# Antibody Fv designs against a Flavobacterium CHC2-type zinc finger protein

Target sequence: MEISVIKQNLPLVNVLQHYNLKEDKNNMLRCPFHDDSTASLQVSFSQNKYKCHACDKKGDVIQFVQDYEKYKRFSWFV

Starting Fv, each chain numbered sequentially: VH: QVQLQESGAEVMKPGASVKISCKATGYTHTSRLMEWVKQRPGHGLEWIGEIHMVFGLAYYNEKFKGKATFTADTSSNTAYMQLSSLTSEDSAVYYCARHDEGTTYWGQGTTLTVSS VL: DIELTQSPATLSVTPGDSVSLSCRASQSAGKGLHWYQQKSHESPRLLIKYASQTASGIPSRFSGSGSGTDFTLSINSVETEDFGMYFCQQMDSLPITFGGGTKLEIK

Predicted complex (target, then binder):
């Protein structure tokens, strides 16, 4: 399955700010993609990428928006 | 509550392009995605794709790649879908839809007729 | 792509009958399957979300069940306003896909 996406220059820091997500001094935050009690999601602003070391969600900023919007959709419907 | 108002019916010739609009009014707390769906008479529903109204990121069903182009005007809360190189296969009712607060809101549909 | 196959294509019933509509997914959709009703010349109306949760304002005679690949919409004691088209939709993975529909009609 393949979905075409129109590329837009979108820094991950701006995406995190829009979603009211804030990383700690080590560029870690609680992962929104699973029930996370600790900071397990790592962000790289220079690479514009993320990886959760607990649930293995990872990708670029486009993937982050896709994953987060899916997560929001699920949370409202539950 | 969210309401979605689509632009009016269109009659177009083959080879032309058309732009359908979908204006959202009301308030949403959950998703900023606007979905586009095609329905031909006697056929089911086909998902064309979606656009993120804030970030402008568009995700297309591969079947509609090159056919449909999504844009959004965040200030007017309006999404647009342009269909290019129209053929009779593009004659359909086109819906916009949005998920919010545990339900789905649909536009009233835009009927497109492509005839020679 | 997750292909959704609805059966039967047409279901002819008398008001008061109880019916079940099937939606089968070509690969697991988890619980990310929704059911819609569409009457002639109207937009779709959400009935069931996430396989089994009734949408706001939907009569209790509608219920959903299933997960993974096999999903069922049940209507207890069909009423005259229930005749029309019924579609399943999966939103578990992109592309979002719909079933071909089941027409519920009066016998």
């Amino acid at each position: 399955m393949e979905i075409s996406v129109i590329k837009q220059n979108l820094p991950l820091v701006n995406v995190l700010q829009h979603y009211n997500l804030k990383e700690d001094k080590n560029n870690m935050l609680r992962c929104p993609f699973h029930d996370d009690s600790t900071a397990s999601l790592q962000v790289s602003f220079s690479q514009n990428k993320y990886k959760c070391h607990a649930c293995d969600k990872k990708g670029d900023v486009i993937q982050f928006v896709q994953d987060y919007e899916k997560y929001k959709r699920f949370s409202w419907f539950v | 509550q969210v309401q979605l108002q689509e632009s009016g019916a269109e009659v177009m010739k083959p080879g032309a392009s058309v732009k359908i609009s979908c204006k959202a009014t009301g308030y949403t707390h959950t998703s900023r995605l606007m979905e586009w769906v095609k329905q031909r008479p006697g056929h089911g529903l086909e998902w064309i794709g979606e656009i993120h109204m804030v970030f402008g990121l568009a995700y297309y069903n591969e079947k509609f790649k090159g056919k449909a182009t999504f844009t959004a005007d965040t200030s007017s809360n309006t999404a647009y879908m342009q269909l290019s190189s129209l053929t009779s296969e593009d004659s359909a009712v086109y819906y916009c839809a949005r998920h919010d607060e545990g339900t789905t809101y649909w536009g009233q549909g835009t009927t497109l007729t492509v005839s020679s | 792509d997750i292909e959704l196959t609805q059966s039967p294509a047409t279901l002819s019933v008398t008001p008061g009958d109880s019916v079940s509509l099937s939606c089968r997914a070509s690969q697991s959709a988890g619980k990310g399957l929704h059911w819609y009703q569409q009457k002639s010349h109207e937009s779709p109306r959400l009935l069931i979300k996430y396989a089994s949760q009734t949408a706001s304002g939907i009569p209790s005679r509608f219920s959903g069940s299933g997960s993974g690949t096999d999903f069922t919409l049940s209507i207890n004691s069909v009423e005259t306003e229930d005749f029309g088209m019924y579609f399943c939709q999966q939103m578990d993975s992109l592309p979002i896909t719909f079933g071909g529909g089941t027409k519920l009609e009066i016998k």

All structures and binding effects here are model predictions, and experiments might show something different.

## Mutant 1: heavy H to S at position 52, F to Y at 55, L to Y at 57

This mutant is predicted to bind far more weakly than the starting design, which remains the reference. Originally, heavy H52 hydrogen-bonds to target E69, heavy F55 lies against target L10, V15, H18, Y19 and V65, and heavy L57 touches V65. The mutant has no reliable pose, so its contacts cannot show which edit does the harm.

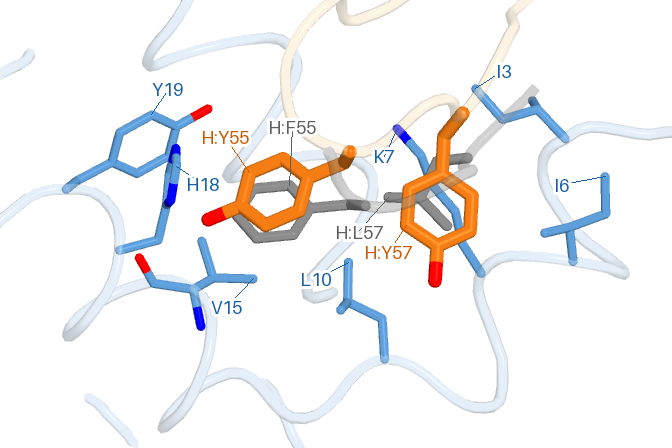
Heavy F to Y at 55 and L to Y at 57 near target L10, V15, H18 and Y19, with old side chains gray, new ones orange and target residues blue. Here and below, any dashes link polar atoms that lie close in one sampled model; the text follows the consensus of the predictions, so the two can differ.

## Mutant 2: heavy G to L at position 56, L to I at 57

The pair is predicted to bind more tightly and becomes the reference. Heavy G56 only grazed target Q8, whereas L56 packs against target I6 and hydrogen-bonds to its backbone. Heavy I57 extends its hydrophobic contact from target V65 to L10 and I62. Heavy A58 and Y60 now bond backbone to backbone with target S4 and E2, suggesting strand-like pairing along the target's N-terminus.

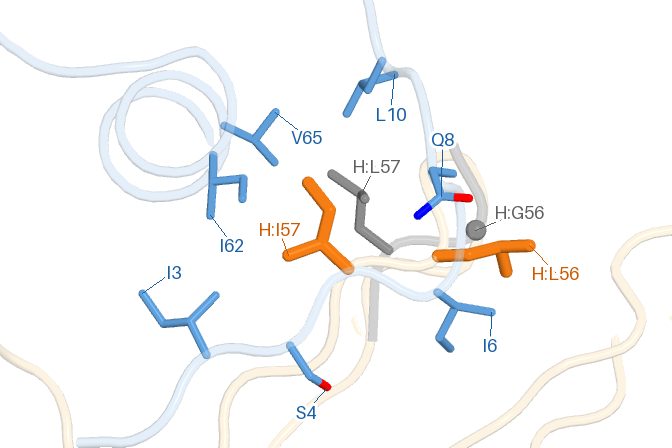
Heavy G to L at 56 and L to I at 57, with target I6, L10, I62 and V65.

## Mutant 3: heavy R to N at position 32; light K to Y at 31, M to I at 91

Predicted binding is tighter, and all three edits enter the reference. Heavy N32 hydrogen-bonds to target H18, where arginine only packed. Light Y31 keeps the contact with target F77, offering a ring in place of a charge. Light I91 still lies against target R73, adding a backbone hydrogen bond to it and contact with F74. Any of these could contribute.

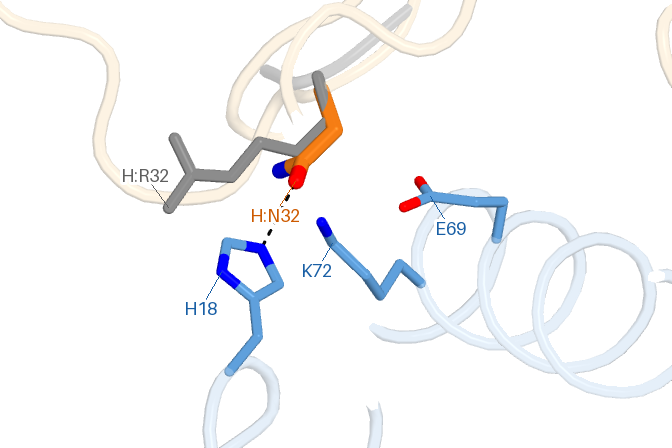
Heavy R to N at 32, with target H18, E69 and K72.

## Mutant 4: heavy L to I at position 33, E to A at 101; light I to Y at 91

These edits are predicted to weaken binding and are dropped. Heavy I33 still meets target E69, but heavy A101 hardly reaches target W76. Light Y91 hydrogen-bonds to target R73 yet loses F74, and light Y31 leaves target F77. New contacts from heavy H99 and light K49 to these aromatic residues apparently do not compensate.

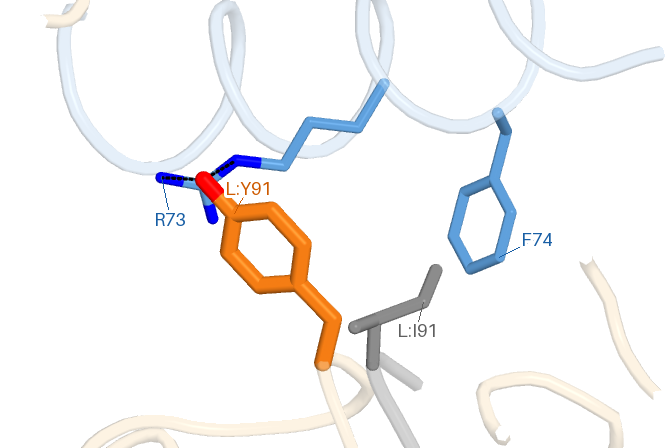
Light I to Y at 91, with target R73 and F74.

## Mutant 5: heavy N to W at position 32, E to W at 50, A to H at 58

The mutant is predicted to bind more weakly, so the reference stands. Heavy W32 trades the hydrogen bond to target H18 for packing on H18 and E69 and a backbone bond to E69. Heavy W50 reaches target I62, V65 and Q66, while heavy H58 loses the pairing with target S4. The pose is different, perhaps because the original cannot accommodate the larger rings.

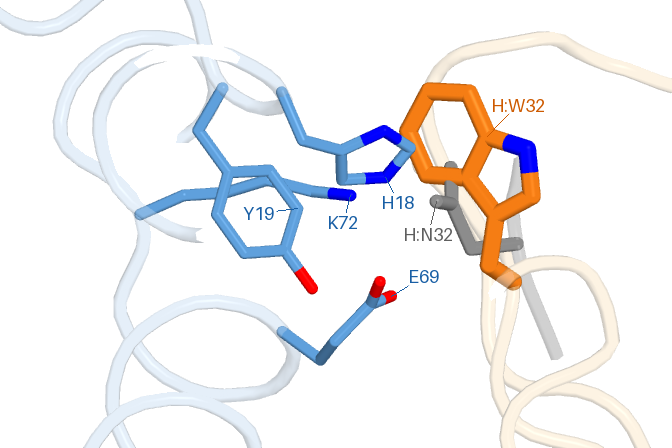
Heavy N to W at 32, with target H18, Y19, E69 and K72.

## Mutant 6: heavy N to F at position 32, H to S at 52, V to I at 54

Much weaker binding is predicted, and nothing is kept. In the reference, heavy N32 and V54 both contact target H18, and heavy H52 hydrogen-bonds to target Y19 and E69. No dependable pose emerges, though removing these polar partners is a plausible cause.

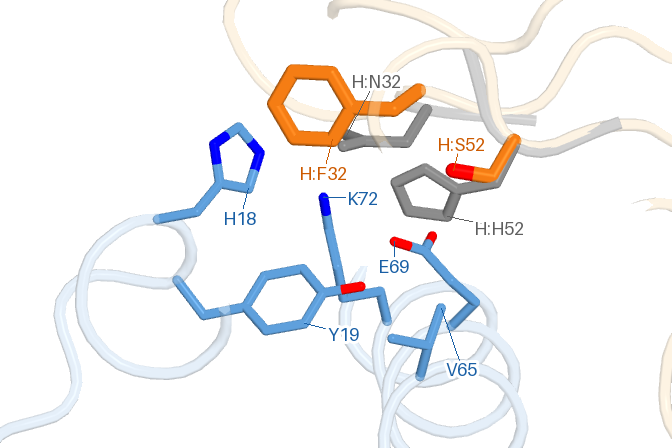
Heavy N to F at 32 and H to S at 52, with target H18, Y19 and E69.

## Mutant 7: heavy L to G at position 56, E to K at 101

This pair is predicted to bind more weakly and is discarded. Heavy G56 lets go of target I6, and the backbone bonds to target S4 and E2 vanish too, consistent with leucine steadying the pairing. Heavy K101 only brushes target W76 and V78, losing the packing glutamate had on W76, so it may share the blame.

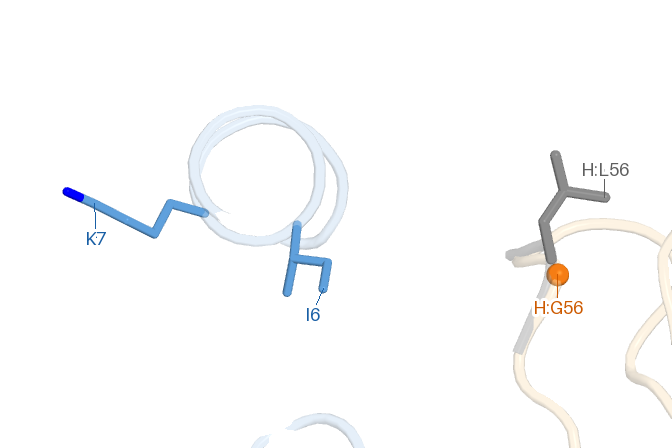
Heavy L to G at 56, with target I6 and K7.

## Mutant 8: heavy T to L at position 30; light L to F at 94

The reference holds, as this mutant is predicted to bind more weakly. Heavy L30 loses the backbone hydrogen bond to target K72, while light F94 touches target Q66 just as leucine did. Light D92 gains a salt bridge to target K70, but the backbone bonds to target I6 and S4 disappear. The local contacts do not explain those losses.

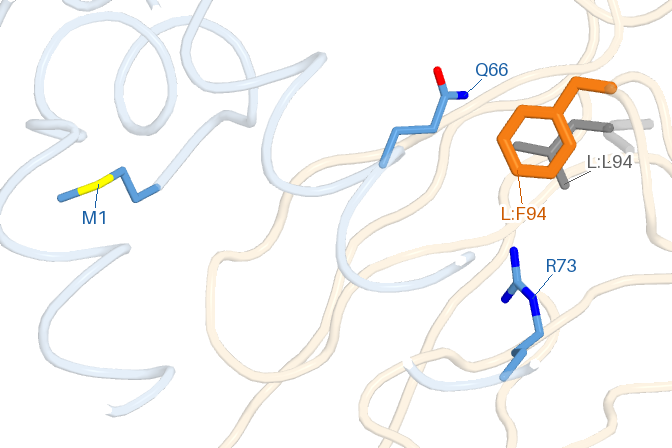
Light L to F at 94, with target M1, Q66 and R73.

## Mutant 9: heavy H to S at position 52; light L to M at 94

Predicted binding is far weaker, and both edits are dropped. Light M94 preserves contact with target Q66, but the short heavy S52 loses histidine's hydrogen bonds to target Y19 and E69 and scarcely reaches V65. The pose shifts. Serine here has now appeared in three large setbacks, making it the likely cause, though it always comes with other edits.

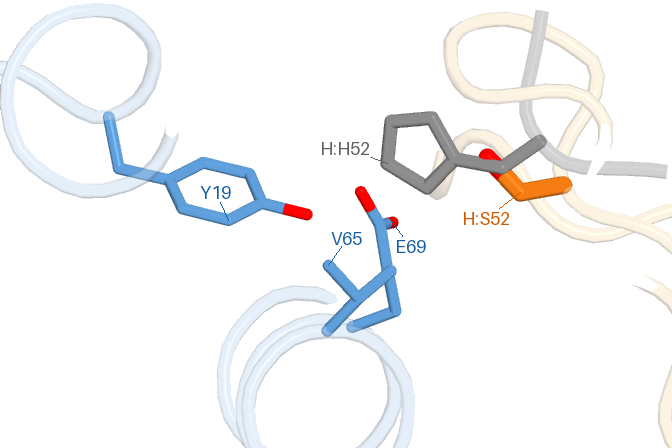
Heavy H to S at 52, with target Y19, V65 and E69.

## Mutant 10: heavy L to R at position 56, G to A at 102; light Y to F at 31

This combination is predicted to bind more weakly and is set aside. Light F31 retains target F77, and heavy A102 loses only a marginal touch on target W76. Heavy R56 gives up target I6, the pose moves, and the bonds to target S4 and K72 break. A charged side chain probably suits I6 less well than leucine does.

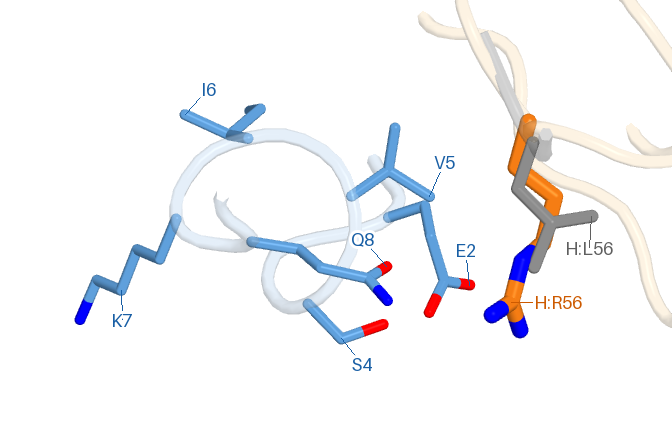
Heavy L to R at 56, with target S4, I6 and K7.

## Mutant 11: heavy L to E at position 33; light Y to D at 50, L to Y at 94

Far weaker binding is predicted, leaving the reference unchanged. Heavy E33 forms a salt bridge with target R73 but sits beside the like-charged E69. Light Y50 covered target R73, F74 and F77 and hydrogen-bonded to the R73 backbone; D50 keeps only F74. Light Y94 adds target M1, seemingly too little to offset the repulsion and lost packing.

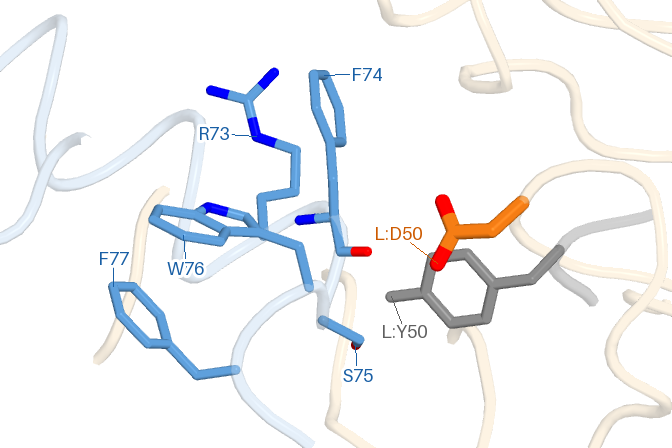
Light Y to D at 50, with target R73, F74 and F77.

## Mutant 12: heavy A to L at position 58; light D to E at 92, I to F at 96

This mutant is predicted to bind more tightly and becomes the reference. Heavy L58 keeps the backbone bond to target S4 and adds packing on S4 and I6. The longer light E92 retains its backbone bond to target K70, gaining a salt bridge to it and a backbone bond to R73. Light F96 rests on target R73, where isoleucine had no stable contact. Together these appear to outweigh heavy H52 losing target Y19 and V65.

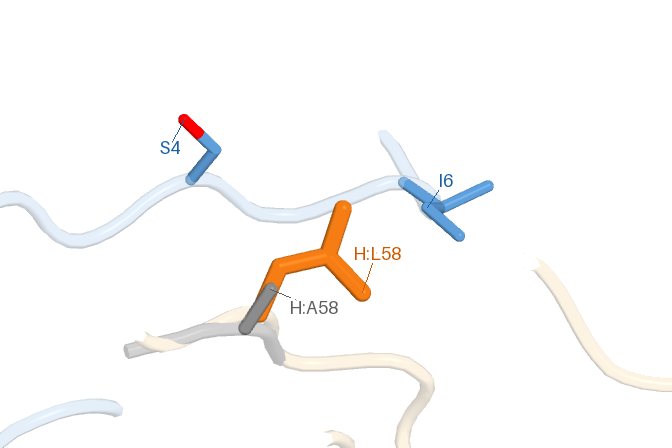
Heavy A to L at 58, with target S4 and I6.

## Mutant 13: heavy L to H at position 33, F to M at 55; light E to Q at 92

These edits are predicted to weaken binding greatly and are not kept. Heavy H33 and M55 touch the same target residues as before, so the contacts say little about their cost. Neutral light Q92 loses the salt bridge to target K70 and both backbone bonds, the clearest local change. Heavy Y60 also releases target E2.

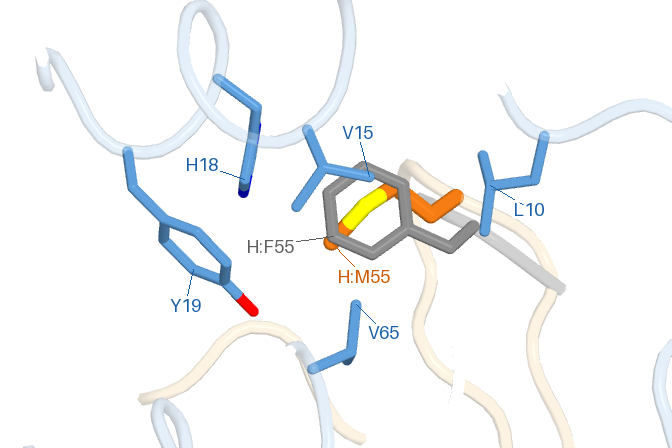
Heavy F to M at 55, with target L10, V15, H18, Y19 and V65.

## Mutant 14: heavy L to Y at position 33, L to F at 56

The pair is predicted to bind much more weakly, and the reference stays. Heavy Y33 spreads from target E69 onto V65 and R73, but heavy F56 loses the backbone bond to target I6 and nearly all packing there. In the shifted pose, heavy E35 and E50 form salt bridges to target R73 while heavy L58 leaves target S4. The N-terminal pairing seems to matter more than the added bridges.

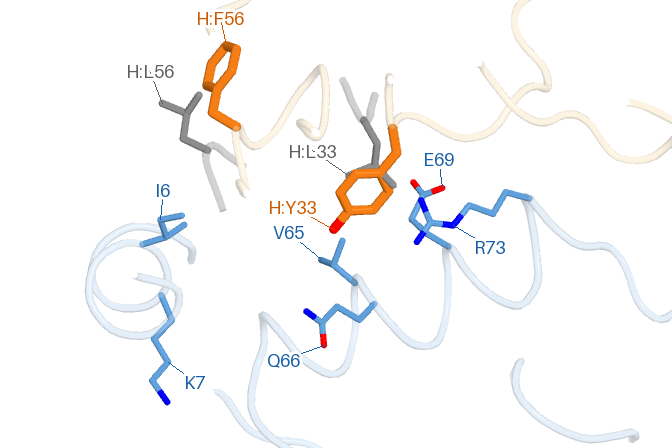
Heavy L to F at 56 and L to Y at 33, with target I6, V65, E69 and R73.

## Mutant 15: heavy Y to H at position 59; light L to S at 94, F to D at 96

Predicted binding is far weaker, and none of the edits is kept. Heavy H59 exchanges target I3 and Q66 for M1, which light S94 no longer reaches. Light D96 hardly contacts target R73 despite its opposite charge, and light I91 loses R73 as well. New polar contacts elsewhere apparently cannot replace this packing.

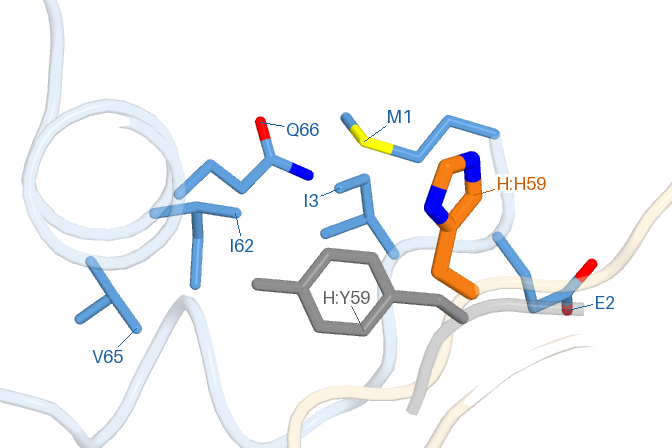
Heavy Y to H at 59, with target M1, I3 and Q66.

## The resulting design and what the target favors

Mutant 12 is the best design, carrying the edits of mutants 2, 3 and 12. It has a confidently modelled interface and is predicted to bind far more tightly than the start.

Final sequence: VH: QVQLQESGAEVMKPGASVKISCKATGYTHTSNLMEWVKQRPGHGLEWIGEIHMVFLILYYNEKFKGKATFTADTSSNTAYMQLSSLTSEDSAVYYCARHDEGTTYWGQGTTLTVSS VL: DIELTQSPATLSVTPGDSVSLSCRASQSAGYGLHWYQQKSHESPRLLIKYASQTASGIPSRFSGSGSGTDFTLSINSVETEDFGMYFCQQIESLPFTFGGGTKLEIK

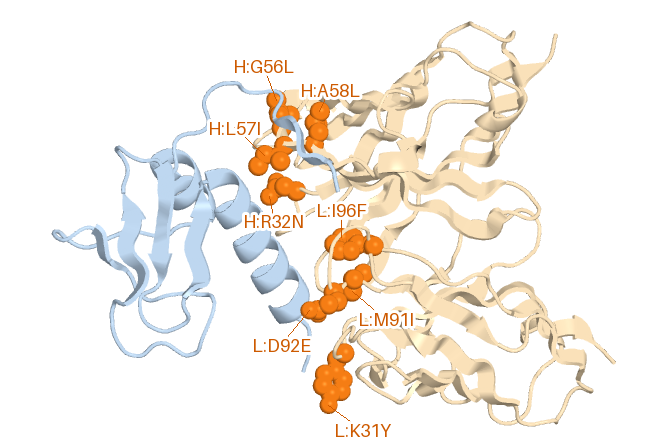
The final complex, with the target pale blue, the binder pale orange and side chains that differ from the start as orange spheres.

The predictions favor backbone pairing of heavy L56, L58 and Y60 with target I6, S4 and E2, supported by aliphatic side chains at heavy 56 to 58. Heavy F55 and I57 cover the hydrophobic patch around target L10 and V65, while heavy N32 and H52 supply hydrogen bonds to target H18 and E69. On the light chain, the favored arrangement has rings at 31, 50 and 96 and isoleucine at 91 against target R73, F74 and F77, with glutamate at 92 for target K70.

The predictions disfavor serine at heavy 52; glycine, arginine or phenylalanine at heavy 56; an acid beside target E69; neutralizing light 92; and replacing the rings at light 50 or 96 with aspartate. Because every mutant combines edits, these preferences for single positions remain inferences.